# Fitting a minibinder to a mixed greasy and charged surface

The site on 1,4-dihydroxy-2-naphthoyl-CoA hydrolase from Phycisphaerae mixed hydrophobic side chains with charged ones, largely along exposed strands. A 63-residue minibinder had to cover the former without stranding the latter away from water or a partner. All structures and binding effects here were computed, not measured, and could be mistaken.

Target: MGESCFNITRRVAFSETDLAGVMHFSNYYRWMEDIEHAFWRSLGMSIVQDAHAVEGAISWPRVATRCEYDGPARFEDEIDLSLRVTRVGQKSYTFQVEFSRAGQRLALAETTAVCARMQAGRFASISIPPEVRALLERAAR

Starting binder: GEEEPLYVSLDFYAEDKDGEEVYYYLEFTVYVDADDFSPDDDDDLDKIIEAANEYIEAFLAAN

Predicted complex (target, then binder):
Amino acid sequence: MGESCFNITRRVAFSETDLAGVMHFSNYYRWMEDIEHAFWRSLGMSIVQDAHAVEGAISWPRVATRCEYDGPARFEDEIDLSLRVTRVGQKSYTFQVEFSRAGQRLALAETTAVCARMQAGRFASISIPPEVRALLERAAR
Amino acid sequence: GEEEPLYVSLDFYAEDKDGEEVYYYLEFTVYVDADDFSPDDDDDLDKIIEAANEYIEAFLAAN
């Protein structure tokens, strides 16, 4: 069986670094979003509902993001990102992204995303639809 | 208790002041009592969703 992780590789761009060539912390959050989107695509889904969707479209606000930094990522480093679903709750799920270079951890980030629907201009959290839950639970194995 | 910052990010579609459907991406910080918040607790997560709604409402009214 395959691993319970979803993996991509990214190279640190110049625009993502400070004058010392070290990647700015904010880019870890953006890289987390990038792998999250790729993960949903691998499940055959889009995390952002169709632009034609009207009231009731499902979205996934990320509501508790944190990142623990173990070492710097530098311009031109090739960073492996590994996403693992660590919890599937009633209305939310949690995933971790490990950032590593040549097998050595540089950072570990974690976020919780809430299944929500827009109604009358406000988000309301909802239970994860059964078919989506099954996909997330399978990924969490 | 001591307050803890939580990073929140979200995207959605909404009508602007002219009635046109627009895509928004918003990010902001919500402060919570570290002793009273768990990201595994649906009731606590709902509090963050409500804070997000208040932020969205203020943002749309100003723009």
């Amino acid at each position: 069986m395959g691993e319970s992780c979803f993996n991509i590789t990214r190279r640190v761009a110049f625009s993502e670094t400070d004058l010392a060539g070290v990647m700015h912390f904010s880019n870890y959050y953006r890289w987390m979003e990038d792998i999250e989107h790729a993960f949903w695509r691998s499940l055959g889904m889009s995390i952002v509902q169709d632009a034609h969707a009207v009231e009731g479209a499902i979205s996934w606000p990320r509501v508790a993001t944190r990142c623990e930094y173990d070492g710097p990522a530098r311009f031109e480093d090739e960073i492996d990102l590994s996403l693992r679903v660590t919890r599937v709750g009633q209305k939310s799920y949690t995933f971790q992204v490990e950032f590593s270079r040549a097998g050595q951890r540089l950072a570990l980030a974690e976020t919780t995303a809430v299944c929500a629907r827009m109604q009358a201009g406000r988000f309301a959290s909802i239970s994860i639809p059964p078919e989506v839950r099954a996909l997330l639970e399978r990924a969490a194995r | 208790g001591e307050e803890e910052p939580l990073y929140v990010s979200l995207d959605f579609y909404a009508e602007d002041k002219d009635g046109e459907e627009v895509y928004y991406y918003l990010e902001f910080t919500v402060y919570v009592d570290a002793d009273d918040f768990s990201p595994d607790d649906d009731d606590d997560l709902d509090k963050i969703i409500e804070a997000a709604n208040e932020y969205i409402e203020a943002f749309l009214a100003a723009n």

Each mutant was made from the baseline, the best design up to that point, and compared with it. Mutations always refer to the binder.

## 1. Leu10Val

Applied to the baseline, Leu10Val was predicted to be binding-neutral. Valine still rested against target Pro61 and Phe123, so a smaller hydrophobe apparently sufficed at this first-strand position.

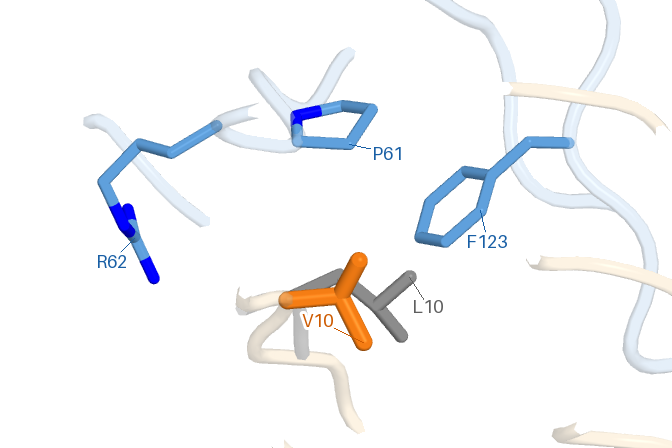
Leu10Val near target Pro61, Arg62 and Phe123, with the old side chain gray, the new one orange and target residues blue. Here and below, any dashes link polar atoms that lie close in one sampled model; the text follows the consensus of the predictions, so the two can differ.

## 2. Glu50Gln

In the model, Glu50Gln left the binder no more or less sticky. The helix's salt bridge to target Arg122 became a hydrogen bond, suggesting that a neutral polar partner could stand in for the charge.

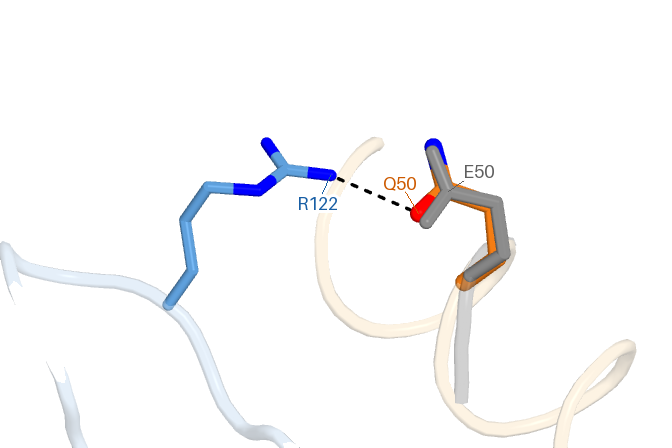
Glu50Gln beside target Arg122.

## 3. Glu27Arg

The Glu27Arg variant was predicted to bind about as tightly as the baseline. Glu27, on the second strand, had no steady target contact. Arginine reached target Tyr29, to no evident benefit.

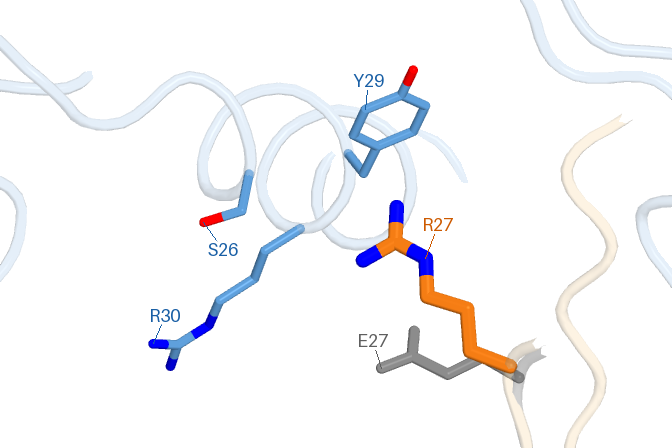
Glu27Arg near target Ser26, Tyr29 and Arg30.

## 4. Asp40Glu

Asp40Glu had essentially no effect on computed binding. The longer loop residue still leaned on target Arg87 but lost the salt bridge, which therefore looked dispensable. The starting design remained the baseline.

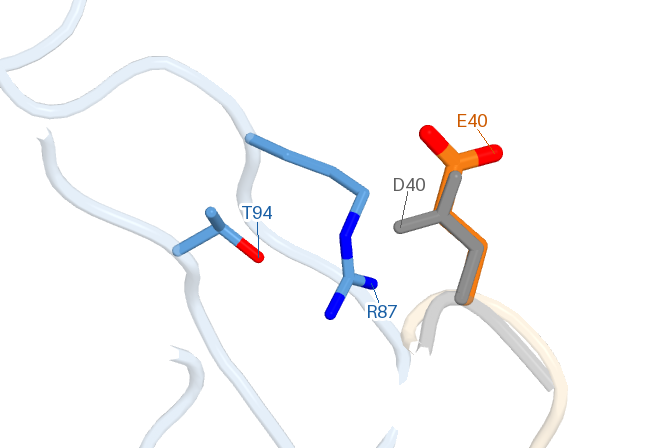
Asp40Glu near target Arg87 and Thr94.

## 5. Asp11Ile + Tyr25Trp

Asp11Ile + Tyr25Trp made the modelled binder less sticky. Position 11, previously marginal, gained a backbone hydrogen bond to target Ser59. Trp25 lay against target Arg30 and Glu33 but lacked the tyrosine's hydrogen bond to Glu33. Losing that bond may have hurt, though neither mutation was tested alone.

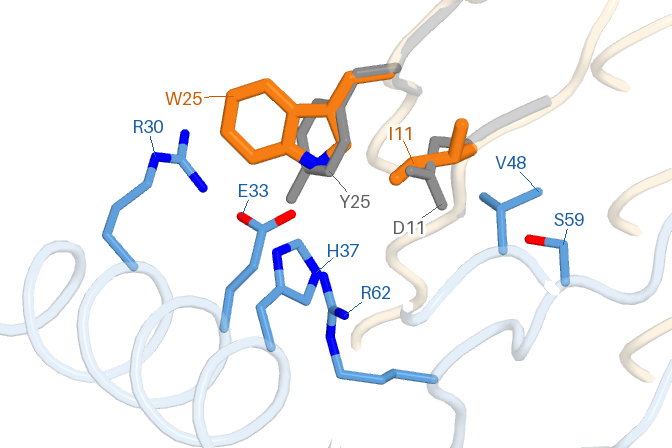
Asp11Ile + Tyr25Trp near target Arg30, Glu33, His37, Ser59 and Arg62.

## 6. Ile48Lys

The Ile48Lys variant was predicted to bind far less tightly. Ile48 had extended from the helix onto target Val63, whereas the mutant could not be placed on the target with confidence. Burying a charge against valine would plausibly be costly.

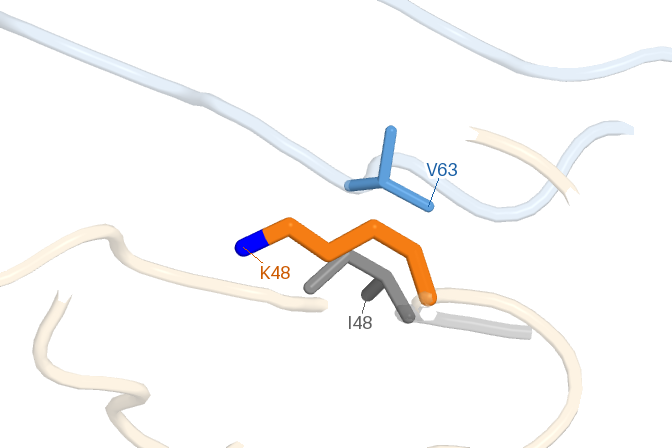
Ile48Lys beside target Val63.

## 7. Glu21Tyr

Applied to the baseline, Glu21Tyr favored predicted binding. The second-strand glutamate had only grazed target Ala51 and Ala53, while tyrosine settled against Asp50 and His52 in the same loop. Binder Tyr13 also shifted from target Ala51 to Val48. Added ring contact, or removal of an acid near target Asp50, could explain the gain. This mutant became the baseline.

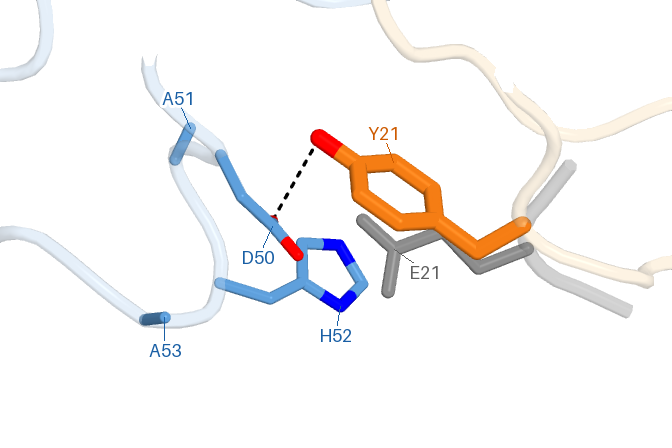
Glu21Tyr beside target Asp50, Ala51, His52 and Ala53.

## 8. Val8Ala + Asp46His

In the model, Val8Ala + Asp46His left the binder much less sticky. Ala8 still met target Val63, with less side chain to offer. On the helix, His46 lost both the salt bridge to target Lys91 and the hydrogen bond to Ser125. Either mutation could have been responsible.

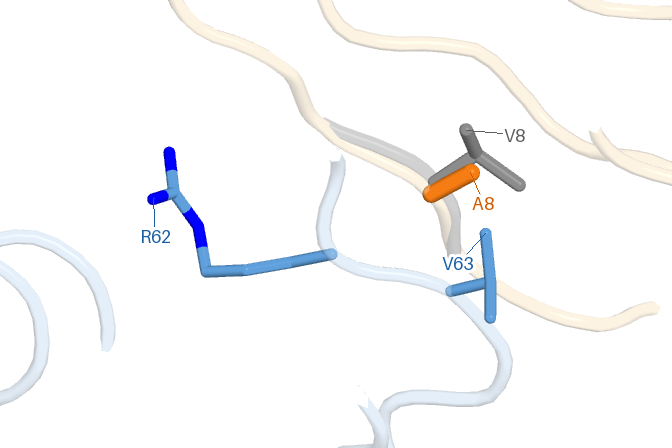
Val8Ala near target Arg62 and Val63.

## 9. Ser9Leu + Leu10Met

The Ser9Leu + Leu10Met variant was expected to bind less tightly. Leu9 kept its backbone pairing with target Arg62 and added packing against Arg62 and Thr65, but had no hydroxyl to offer. Met10 retained target Pro61 and Phe123. The contacts did not clearly explain the decline.

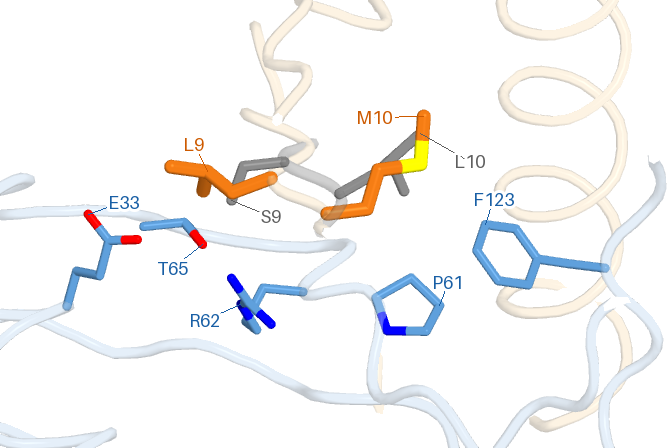
Ser9Leu + Leu10Met near target Glu33, Pro61, Arg62, Thr65 and Phe123.

## 10. Ser9Glu

Ser9Glu disfavored binding in the prediction. Glutamate formed a salt bridge with target Arg62, but binder Leu10 and Ile49 lost target Pro61, and binder Tyr25 stopped packing against target Glu33. Together with the leucine result, this suggested that position 9 suited a small polar residue.

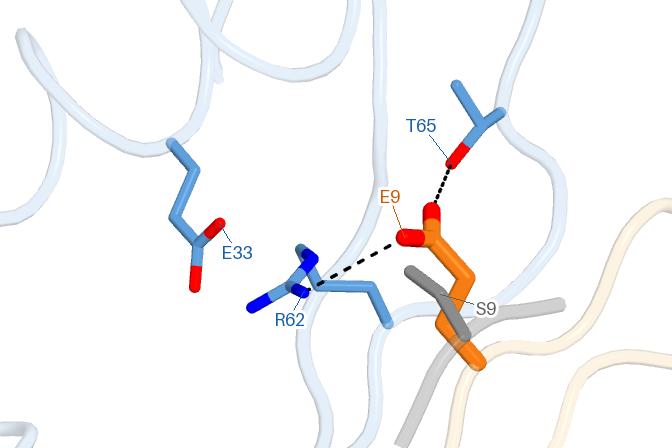
Ser9Glu among target Glu33, Arg62 and Thr65.

## 11. Tyr21Met + Tyr23Arg

Tyr21Met + Tyr23Arg left modelled stickiness about the same. These second-strand tyrosines had covered target Asp50 and His52 (position 21) and Val48 (position 23). Neither replacement held a steady contact, although binder Tyr13 regained target Ala51. Perhaps removing Glu21 had mattered more than adding a ring. The baseline kept both tyrosines.

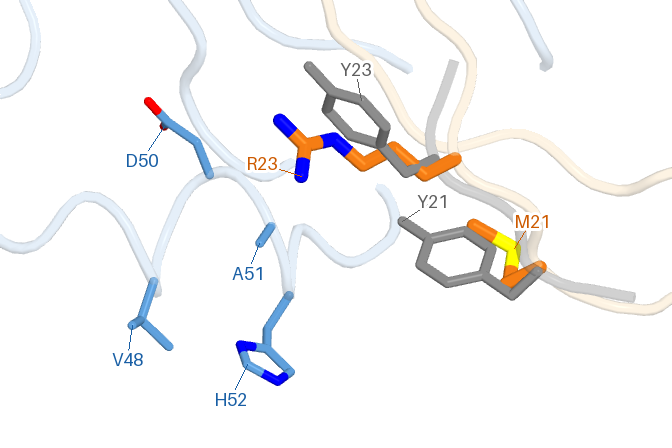
Tyr21Met + Tyr23Arg near target Val48, Asp50, Ala51 and His52.

## 12. Asp42Ser + Glu50Ser

The Asp42Ser + Glu50Ser variant was predicted to bind much more weakly. Ser42 hydrogen-bonded to target Lys91, where aspartate had packed, while Ser50 hardly reached target Arg122. Binder Pro39 also lost its backbone bond to target Arg87. Since Gln50 had been tolerated, lost reach or the removal of two acids from a basic neighborhood seemed plausible causes.

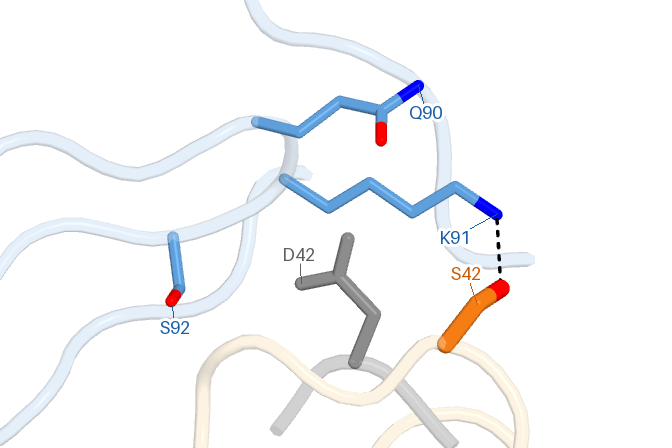
Asp42Ser near target Gln90, Lys91 and Ser92.

## 13. Tyr13Trp + Tyr21Leu

Applied to the baseline, Tyr13Trp + Tyr21Leu disfavored computed binding. Trp13 traded target Val48, Gln49 and Asp50 for His52, and Leu21 made no lasting contact. The earlier Met21 mutant had lost the same position 21 contacts without penalty, which cast suspicion on Trp13 without isolating it.

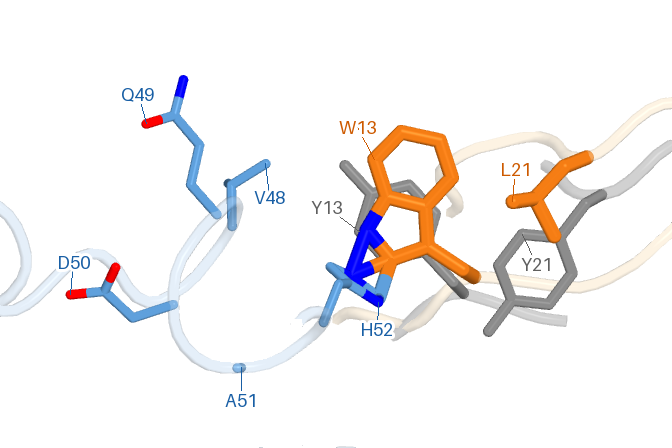
Tyr13Trp + Tyr21Leu along the target loop from Val48 to His52.

## 14. Asp46Ser + Asn53Ile

Asp46Ser + Asn53Ile made the binder far less sticky in the model, with no reliable bound arrangement. Asp46 had engaged target Lys91 and Ser125. Asn53 had lain against target Arg122 and Phe123, hydrogen-bonding to the latter's backbone, which isoleucine's side chain cannot do. Removing both polar anchors probably undermined the helix's placement.

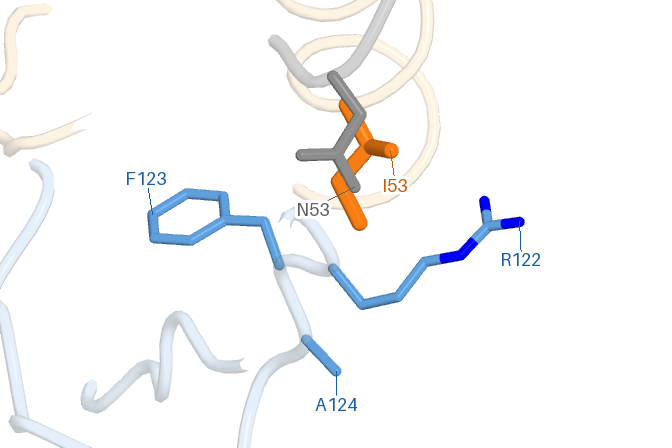
Asn53Ile near target Arg122, Phe123 and Ala124.

## 15. Pro39Thr + Asp40Glu

The Pro39Thr + Asp40Glu variant was predicted to bind more tightly and became the baseline. Thr39 preserved the loop's backbone bond to target Arg87 and added packing against Thr112. Glu40 again touched Arg87 without a salt bridge. Asp40Glu alone had been neutral, albeit on an earlier baseline, so threonine was the likelier contributor.

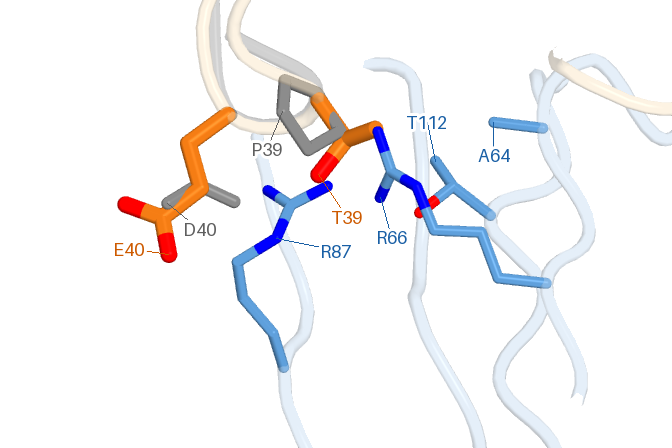
Pro39Thr + Asp40Glu near target Ala64, Arg66, Arg87 and Thr112.

## 16. Leu6Ile + Leu10Ile

Leu6Ile + Leu10Ile strongly disfavored predicted binding. Ile6 still touched target Ala64, and Ile10 still touched target Pro61 and Phe123, so the contacts offered no explanation. Branching near the backbone was not an obvious problem at position 10, where valine had been tolerated.

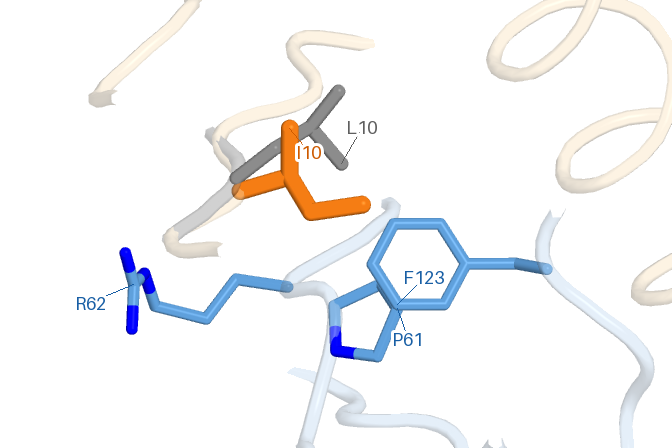
Leu10Ile near target Pro61, Arg62 and Phe123.

## 17. Tyr7Ser + Asp11Trp

In the model, Tyr7Ser + Asp11Trp reduced stickiness. Ser7 kept the backbone pairing with target Thr65 but lost the ring's packing against Tyr29 and Thr65. In this baseline, Asp11 had hydrogen-bonded to target His37, touched Val48 and formed a salt bridge with Arg62. Tryptophan exchanged these for a hydrogen bond to Glu33, and binder Tyr13 lost its grip on the target loop. Either mutation could have contributed.

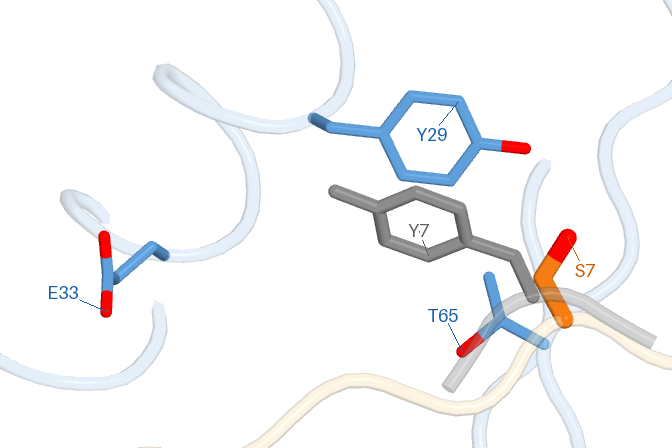
Tyr7Ser near target Tyr29, Glu33 and Thr65.

## 18. Ile56His

The Ile56His variant was expected to bind far less tightly. Ile56 had packed from the helix onto target Phe123, whereas histidine only brushed Met118. Binder Leu45 also lost target Thr112. A polar ring seemed a poor substitute for aliphatic packing here.

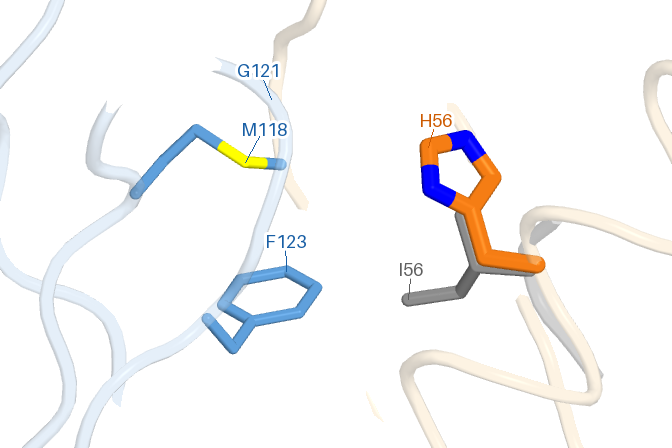
Ile56His near target Met118, Gly121 and Phe123.

## What the predictions favored

The best design carried Glu21Tyr + Pro39Thr + Asp40Glu. It was predicted to bind better than the start, with a confidently modelled interface.

Final binder: GEEEPLYVSLDFYAEDKDGEYVYYYLEFTVYVDADDFSTEDDDDLDKIIEAANEYIEAFLAAN

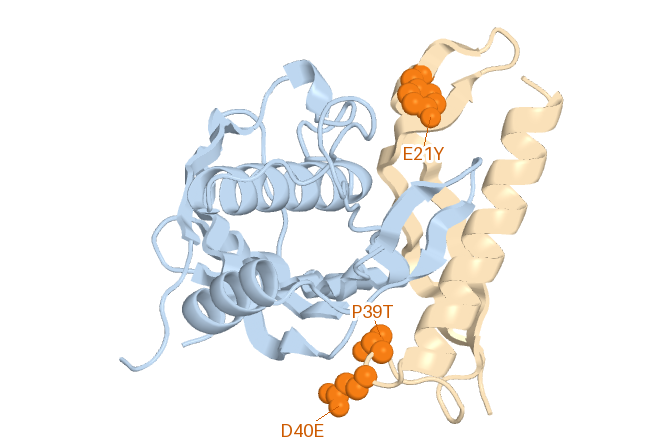
The final complex, with the target pale blue, the binder pale orange and side chains that differ from the start as orange spheres.

The predictions favored a first strand paired with the target backbone at Arg62 and Thr65, with a small polar residue at binder position 9. Binder Val8, Leu10, Phe12, Leu45, Ile48, Ile49 and Ile56 covered the hydrophobic surface around target Pro61, Val63, Val114 and Phe123.

Around that core, the models favored keeping binder Asp46 against target Lys91 and Ser125, Asn53 against the Phe123 backbone, and a long polar residue at position 50 facing Arg122, though evidence for the first two came only from double mutants. At the edges they preferred tyrosine to glutamate at binder position 21 and, probably, threonine to proline at 39.

The clearest things to avoid were a charge at binder position 48, a polar ring at 56, and a larger residue at 9, even one that gained a salt bridge.